The target is a GAF domain-containing protein from Aliagarivorans, and the sequence used here may be just one domain of it. The site spans helix, strand and loop, with hydrophobic side chains lying beside several acidic ones.

Target sequence: MDWDNWLKQHTQQLGMEMGIISQVDGDHYLVLHVYSELGFVEVGDRYELTNTYCQAVVEQQQMIAIDHVAKLSDWSLHPCYQALQLESYIATPIWYQQRVFGTLNFSSLSPKKGGFSALDKLKVHELAQEIEASGLTAQGMRTI

Starting binder, a 64-residue minibinder: SIRRRIREYAKRVIRNLLKMYKDDEEAYEELLYYYNIVDDEDANLSEDELRKILRRVIMEFVEL

Here is the predicted structure of the unmutated complex.
Amino acid sequence: MDWDNWLKQHTQQLGMEMGIISQVDGDHYLVLHVYSELGFVEVGDRYELTNTYCQAVVEQQQMIAIDHVAKLSDWSLHPCYQALQLESYIATPIWYQQRVFGTLNFSSLSPKKGGFSALDKLKVHELAQEIEASGLTAQGMRTI
Amino acid sequence: SIRRRIREYAKRVIRNLLKMYKDDEEAYEELLYYYNIVDDEDANLSEDELRKILRRVIMEFVEL
């Protein structure tokens, strides 16, 4: 599977500008695959989880969809918003053996026009299931 | 064009970081250096050169 091209296809279909498959281990966030229109995130980048929007996904263990970050008083204080102006975000956990392996997440510099629909959320959930079925999670656990 | 989009985004990110690092003299000076390079229309930076500057700024100054 060419995961970076898979991400490009689905990121564009969702009308988003960046898509990431991440692996999370403790407080460490690893970019396993990425499509980024502006190219400022690359495969192999390592971040502190607490400094990413994905911390909320890992903590809440469920999908999070933010149509317009600027309208939220708590999220708009996040460095991803303050510095990078990531204005819309949808993400869901990727599971391995009943634990959160990482996240599938999509983001954009613009608000999501009309908000994330029920079909958008279903699609993101289905895409995460595809990742879970692929063996990518087992491979990631061996290399981290 | 993608080049113009990267340049404008890099300038925006650096301006945001200048505000965040206003009390850190070394960081502020380094950020201003990158801002002046990116903002200089006569420098004729390529798309790839702009990306490298943007990535370096993000990796060094955005708390990720």

All structures and effects described here are computed, and none has been confirmed by experiment.

The binder meets the target with its first and third helices. Each mutant is compared with the parent sequence, meaning the best design so far, and every swap is in the binder.

We begin with Arg51→Ile + Leu64→Thr. Arg51, in the third helix, hydrogen-bonds to the backbone of target Leu38, and the terminal Leu64 rests against target Tyr47. Computed binding is essentially unchanged, and the parent sequence stays. Ile51 only grazes the target's Leu38 to Phe40 loop, and Thr64 only grazes target Asn51, which suggests that neither original contact is essential.

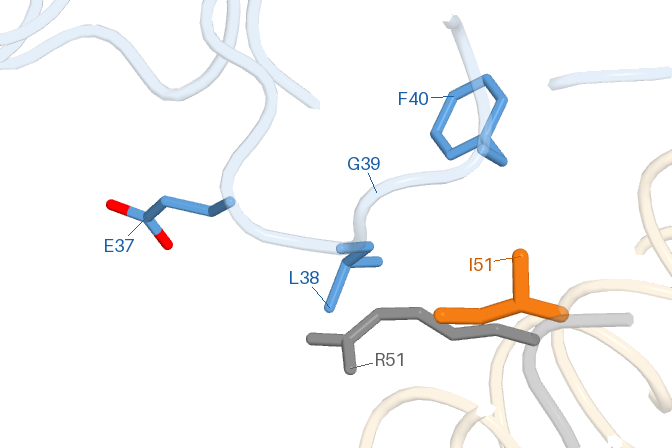
Arg51→Ile beside target Glu37, Leu38, Gly39 and Phe40, with the old side chain gray, the new one orange and the target's residues blue. Here and below, any dashes link polar atoms that lie close in one sampled model; the text follows the consensus of the predictions, so the two can differ.

In Leu54→Ile + Val62→Trp, both positions lie in the third helix, where Leu54 touches target Phe40 and Val62 touches target Ala83 and Leu84. The modelled interaction gets much weaker. Ile54 still meets Phe40, and Trp62 spreads onto target Asn51, Pro79 and Cys80, but binder Asn16 and Met20 lose contacts with Ala83. The bulky indole may be displacing the first helix, although this pair alone cannot assign the blame.

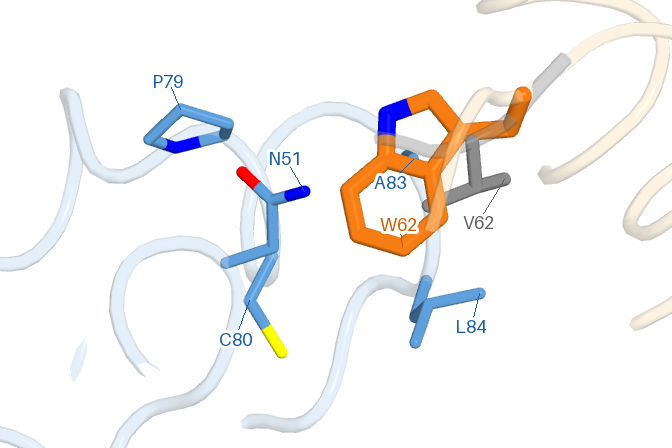
Val62→Trp among target Asn51, Pro79, Cys80, Ala83 and Leu84.

Ile58→Gly + Leu64→Val replaces a third-helix residue that lies against target Phe40 and Leu84, along with the terminal leucine on Tyr47. This mutant comes out far behind in the prediction. It has no reliable docked position, so its contacts cannot be read. Glycine removes a hydrophobic side chain and tends to destabilize helices, making it the likelier cause.

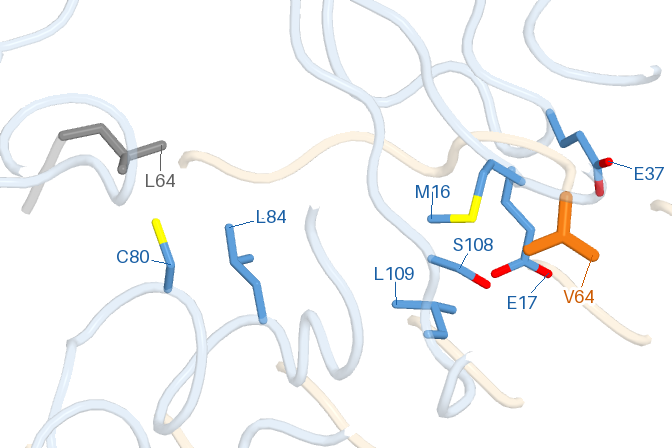
Leu64→Val, with the mutant laid onto the earlier design's pose, shown with target Met16, Glu17, Glu37, Cys80, Leu84, Ser108 and Leu109.

Ile6→Met alters a first-helix residue that leans on target Leu38. The swap is predicted to be harmless, but offers no gain and is not kept. Methionine makes the same contact, so either hydrophobic shape seems to serve.

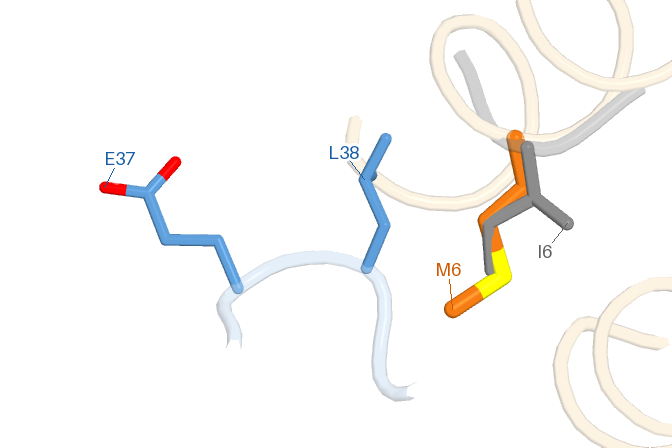
Ile6→Met next to target Glu37 and Leu38.

Next is Asn16→Asp + Leu54→Ala. Asn16, in the first helix, hydrogen-bonds to the backbone of target Gln82 and Ala83, while Leu54 sits on Phe40. Computed binding goes down sharply. Asp16 bonds to target Gln85 instead, and the small Ala54 still touches Phe40. Aspartate cannot donate hydrogen bonds to backbone carbonyls as asparagine can, and alanine buries less surface, so either swap could be responsible.

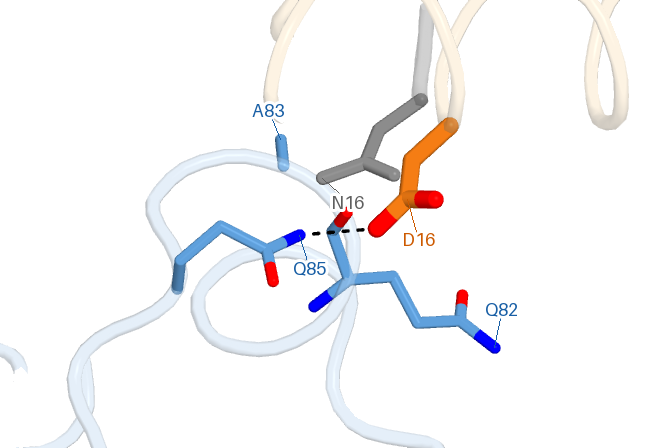
Asn16→Asp near target Gln82, Ala83 and Gln85.

Arg12→Met + Leu64→Gly changes a first-helix arginine that lies along target Gln85 and hydrogen-bonds to it, and removes the side chain resting on Tyr47. The pair is predicted to boost binding, and this mutant becomes the parent sequence. Met12 keeps the Gln85 contact without the hydrogen bond. Gly64 hardly touches the target, while binder Glu63 now reaches Tyr47 and binder Leu17 meets Ala83. A trimmed terminus may let its neighbor settle closer, but the credit cannot be divided between the swaps.

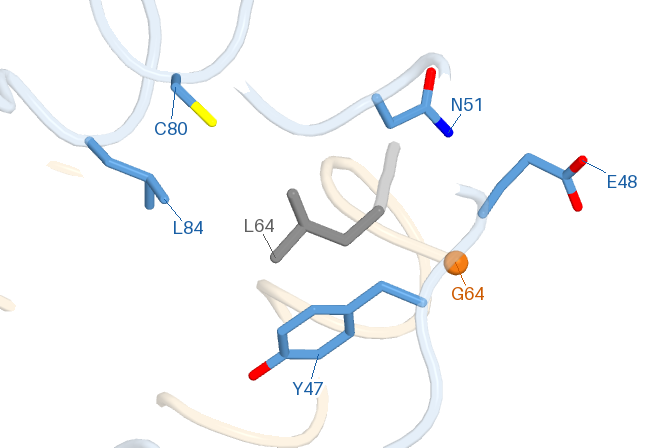
Leu64→Gly with target Tyr47, Glu48, Asn51, Cys80 and Leu84.

With those swaps in place, consider Tyr9→Pro + Glu63→Asp. From the first helix, Tyr9 contacts target Leu38, Phe40, Leu84 and Leu109 and hydrogen-bonds to the Leu84 backbone. Glu63, ending the third helix, touches Tyr47 and shares a backbone hydrogen bond with target Glu48. The combination is predicted to be very harmful. No dependable binding geometry emerges. Proline both removes the aromatic ring and disrupts a helix, which probably matters more than shortening the acid.

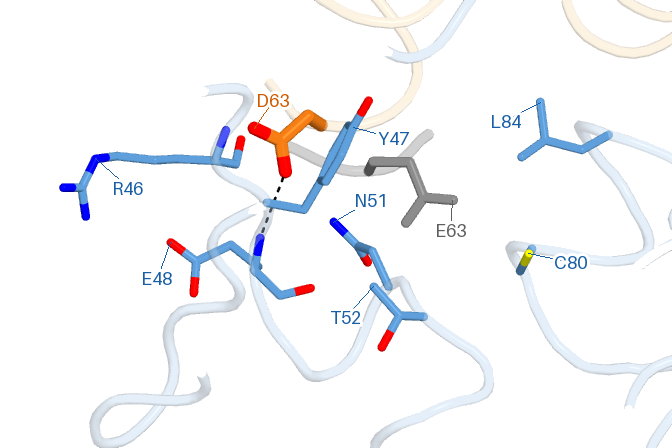
Glu63→Asp with target Arg46, Tyr47, Glu48, Asn51, Thr52, Cys80 and Leu84.

Tyr9→Leu + Glu63→Phe revisits the tyrosine in the hydrophobic cluster and the glutamate on Tyr47. Here the modelled interaction gets far weaker. Leu9 retains target Leu38, Phe40 and Leu109 but loses Leu84, including the hydrogen bond. Phe63 adds contacts with target Asn51 and Thr52. Leucine's shorter reach and missing hydroxyl are a plausible cause, though the phenylalanine may also contribute.

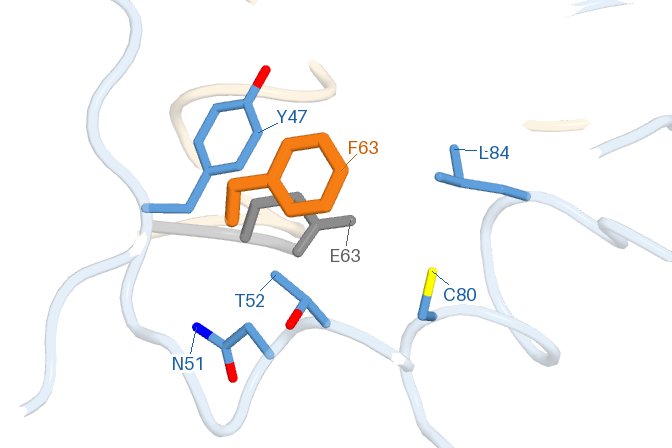
Glu63→Phe against target Tyr47, Asn51, Thr52, Cys80 and Leu84.

Ile58→Phe puts an aromatic ring where isoleucine meets target Phe40 and Leu84. This is predicted to diminish binding. Phe58 keeps both partners and adds target Val41 and Tyr47, yet binder Glu63 loses its backbone bond to Glu48. The ring probably nudges the helix out of place, a reminder that touching more residues need not mean fitting better.

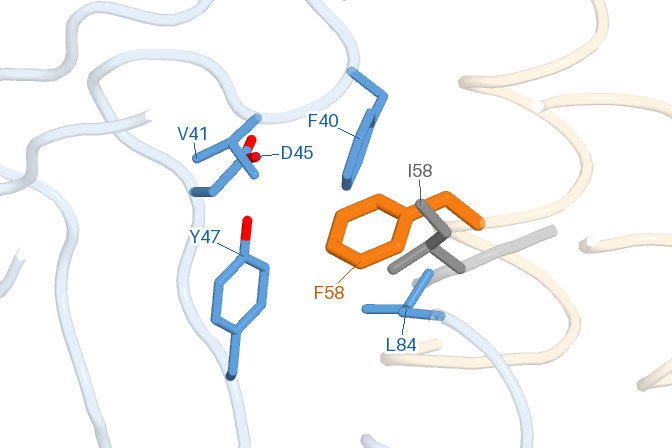
Ile58→Phe among target Phe40, Val41, Asp45, Tyr47 and Leu84.

Arg55→Glu reverses the charge of a third-helix residue that lies on target Phe40 and forms salt bridges with target Glu42 and Asp45. Computed binding drops steeply. Glu55 still touches Phe40 and Glu42, but now holds a negative charge close to both acids. Attraction has presumably become repulsion, and this swap alone accounts for the result.

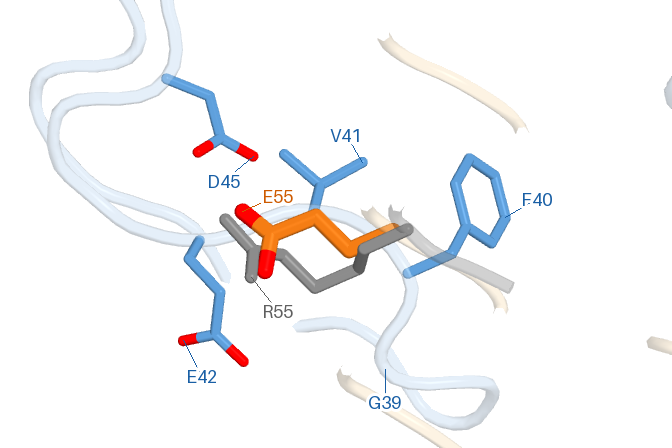
Arg55→Glu facing target Gly39, Phe40, Val41, Glu42 and Asp45.

Ile2→Tyr + Arg5→Gly changes the start of the first helix. Ile2 only brushes target Glu37 and Leu38, whereas Arg5 forms salt bridges with target Glu17 and Glu37 and touches Leu38. The prediction puts this mutant well behind the parent sequence. Neither new residue holds a steady contact, and binder Ile6 and Tyr9 both slip off Leu38. Losing the salt bridges, with a flexible glycine in their place, probably loosens this end of the helix.

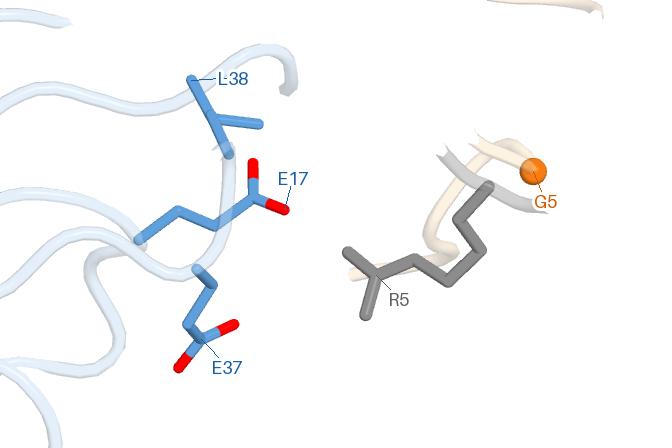
Arg5→Gly near target Glu17, Glu37 and Leu38.

Tyr9→Arg replaces only the tyrosine that spans target Leu38, Phe40, Leu84 and Leu109. The swap is predicted to diminish binding greatly. Arg9 keeps Leu38 and Leu109 but loses Phe40 and Leu84, and binder Arg5 lets go of Glu37. A flexible, charged side chain appears ill suited to this hydrophobic hollow. Together with the leucine and proline mutants, this points to tyrosine's ring and hydroxyl as a particularly good match.

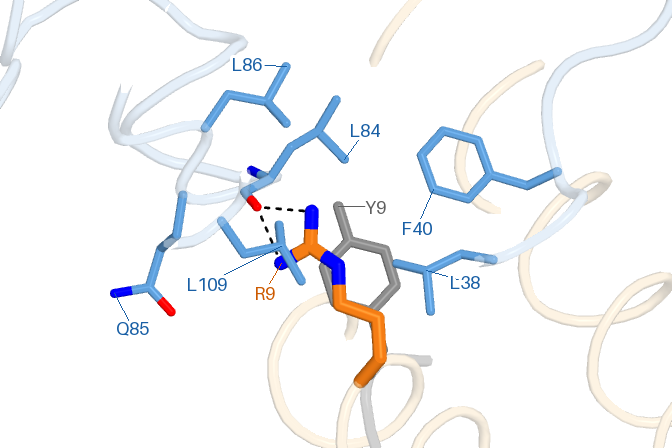
Tyr9→Arg among target Leu38, Phe40, Leu84, Gln85, Leu86 and Leu109.

Arg5→Val + Met12→Glu exchanges the arginine paired with target Glu17 and Glu37 and the methionine lying on Gln85. The modelled interaction gets weaker. Val5 makes no salt bridges and scarcely reaches Leu38, while Glu12 keeps the Gln85 contact and adds a hydrogen bond. Both mutants lacking Arg5 fall behind in the prediction, which implicates its charge, though each carries a second swap.

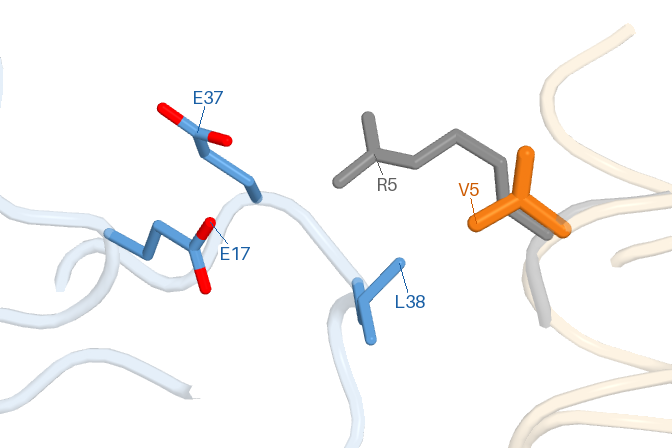
Arg5→Val beside target Glu17, Glu37 and Leu38.

Leu54→Met offers a more flexible side chain where leucine meets target Phe40. Computed binding holds steady, so the parent sequence is retained. Met54 sits on the same ring, and binder Ile6 and Arg51 now touch it too. Similar size and hydrophobicity probably explain the tolerance.

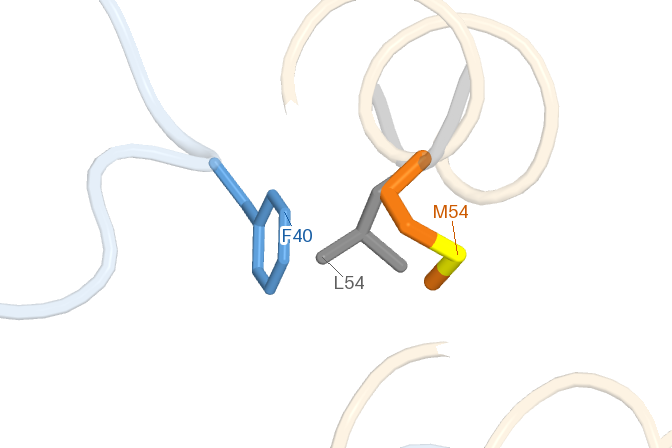
Leu54→Met against target Phe40.

Glu63→Leu removes the charge from the residue that rests on target Tyr47 and bonds through its backbone to Glu48. The swap is predicted to be helpful, and this mutant takes over as the parent sequence. Leu63 preserves both interactions, adds contacts with target Asn51 and Leu84, and gains a backbone hydrogen bond to Asn51. A nonpolar side chain likely suits the space between Tyr47 and Leu84 better than a carboxylate does. Phenylalanine was tried here only alongside a Tyr9 swap, so its own effect remains unknown.

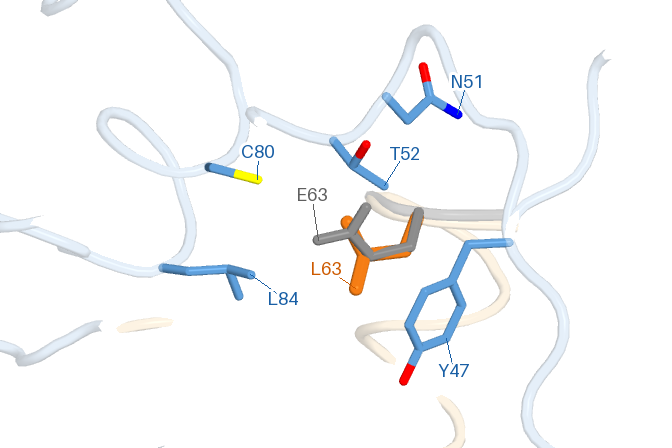
Glu63→Leu with target Tyr47, Asn51, Thr52, Cys80 and Leu84.

On this background, Leu54→Ile changes the branching of the side chain on target Phe40. It is predicted to be neutral and is not carried forward. Ile54 now makes only glancing contact with the ring, so close packing here seems dispensable. This also suggests that Trp62 caused the earlier predicted loss with Leu54→Ile + Val62→Trp, although the parent sequence has changed since then.

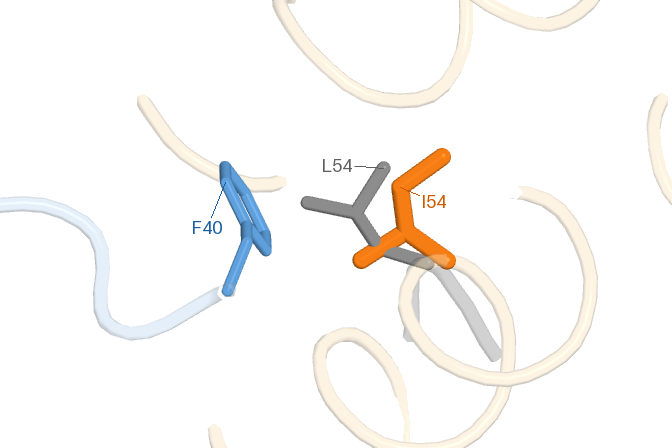
Leu54→Ile next to target Phe40.

The best design overall carries Arg12→Met + Glu63→Leu + Leu64→Gly. It comes out far ahead of the starting binder in the prediction, and its interface is modelled with confidence.

Final sequence: SIRRRIREYAKMVIRNLLKMYKDDEEAYEELLYYYNIVDDEDANLSEDELRKILRRVIMEFVLG

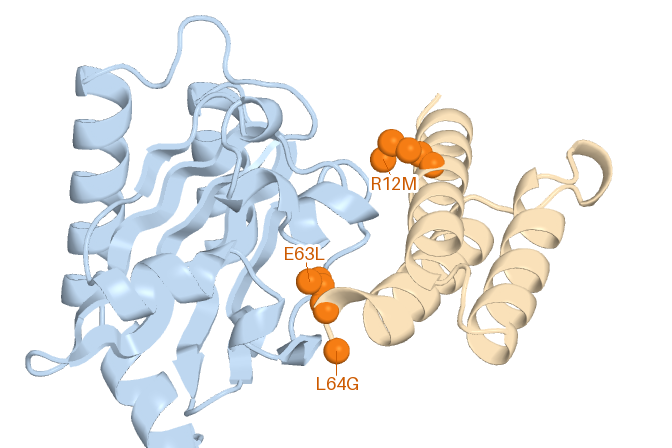
The whole final complex, with the target pale blue, the binder pale orange and the side chains that differ from the start as orange spheres.

For this target, the predictions favor a well-fitted hydrophobic center with positive charges at its edges. Binder Tyr9 lies across target Leu38, Phe40, Leu84 and Leu109 and bonds to the Leu84 backbone. Medium-sized aliphatic side chains, Ile58, Val62 and Leu63, cover the stretch from target Phe40 and Tyr47 to Ala83 and Leu84. Binder Arg55 pairs with target Glu42 and Asp45, and, on less direct evidence, Arg5 is favored opposite Glu17 and Glu37. Asn16 is probably worth keeping as a hydrogen-bond donor to the backbone of target Gln82 and Ala83.

There is more freedom at binder position 6, which accepts isoleucine or methionine, and at 54, which accepts leucine, isoleucine or methionine. Arg51 and Leu64 appear replaceable, and Met12 and Gly64 are favored as a pair. The predictions argue against replacing Tyr9, placing an acid at 55 or keeping one at 63, and putting an aromatic ring at 58 or, probably, 62. Glycine or proline within the contacting helices also looks best avoided, though those swaps were tried only in combination.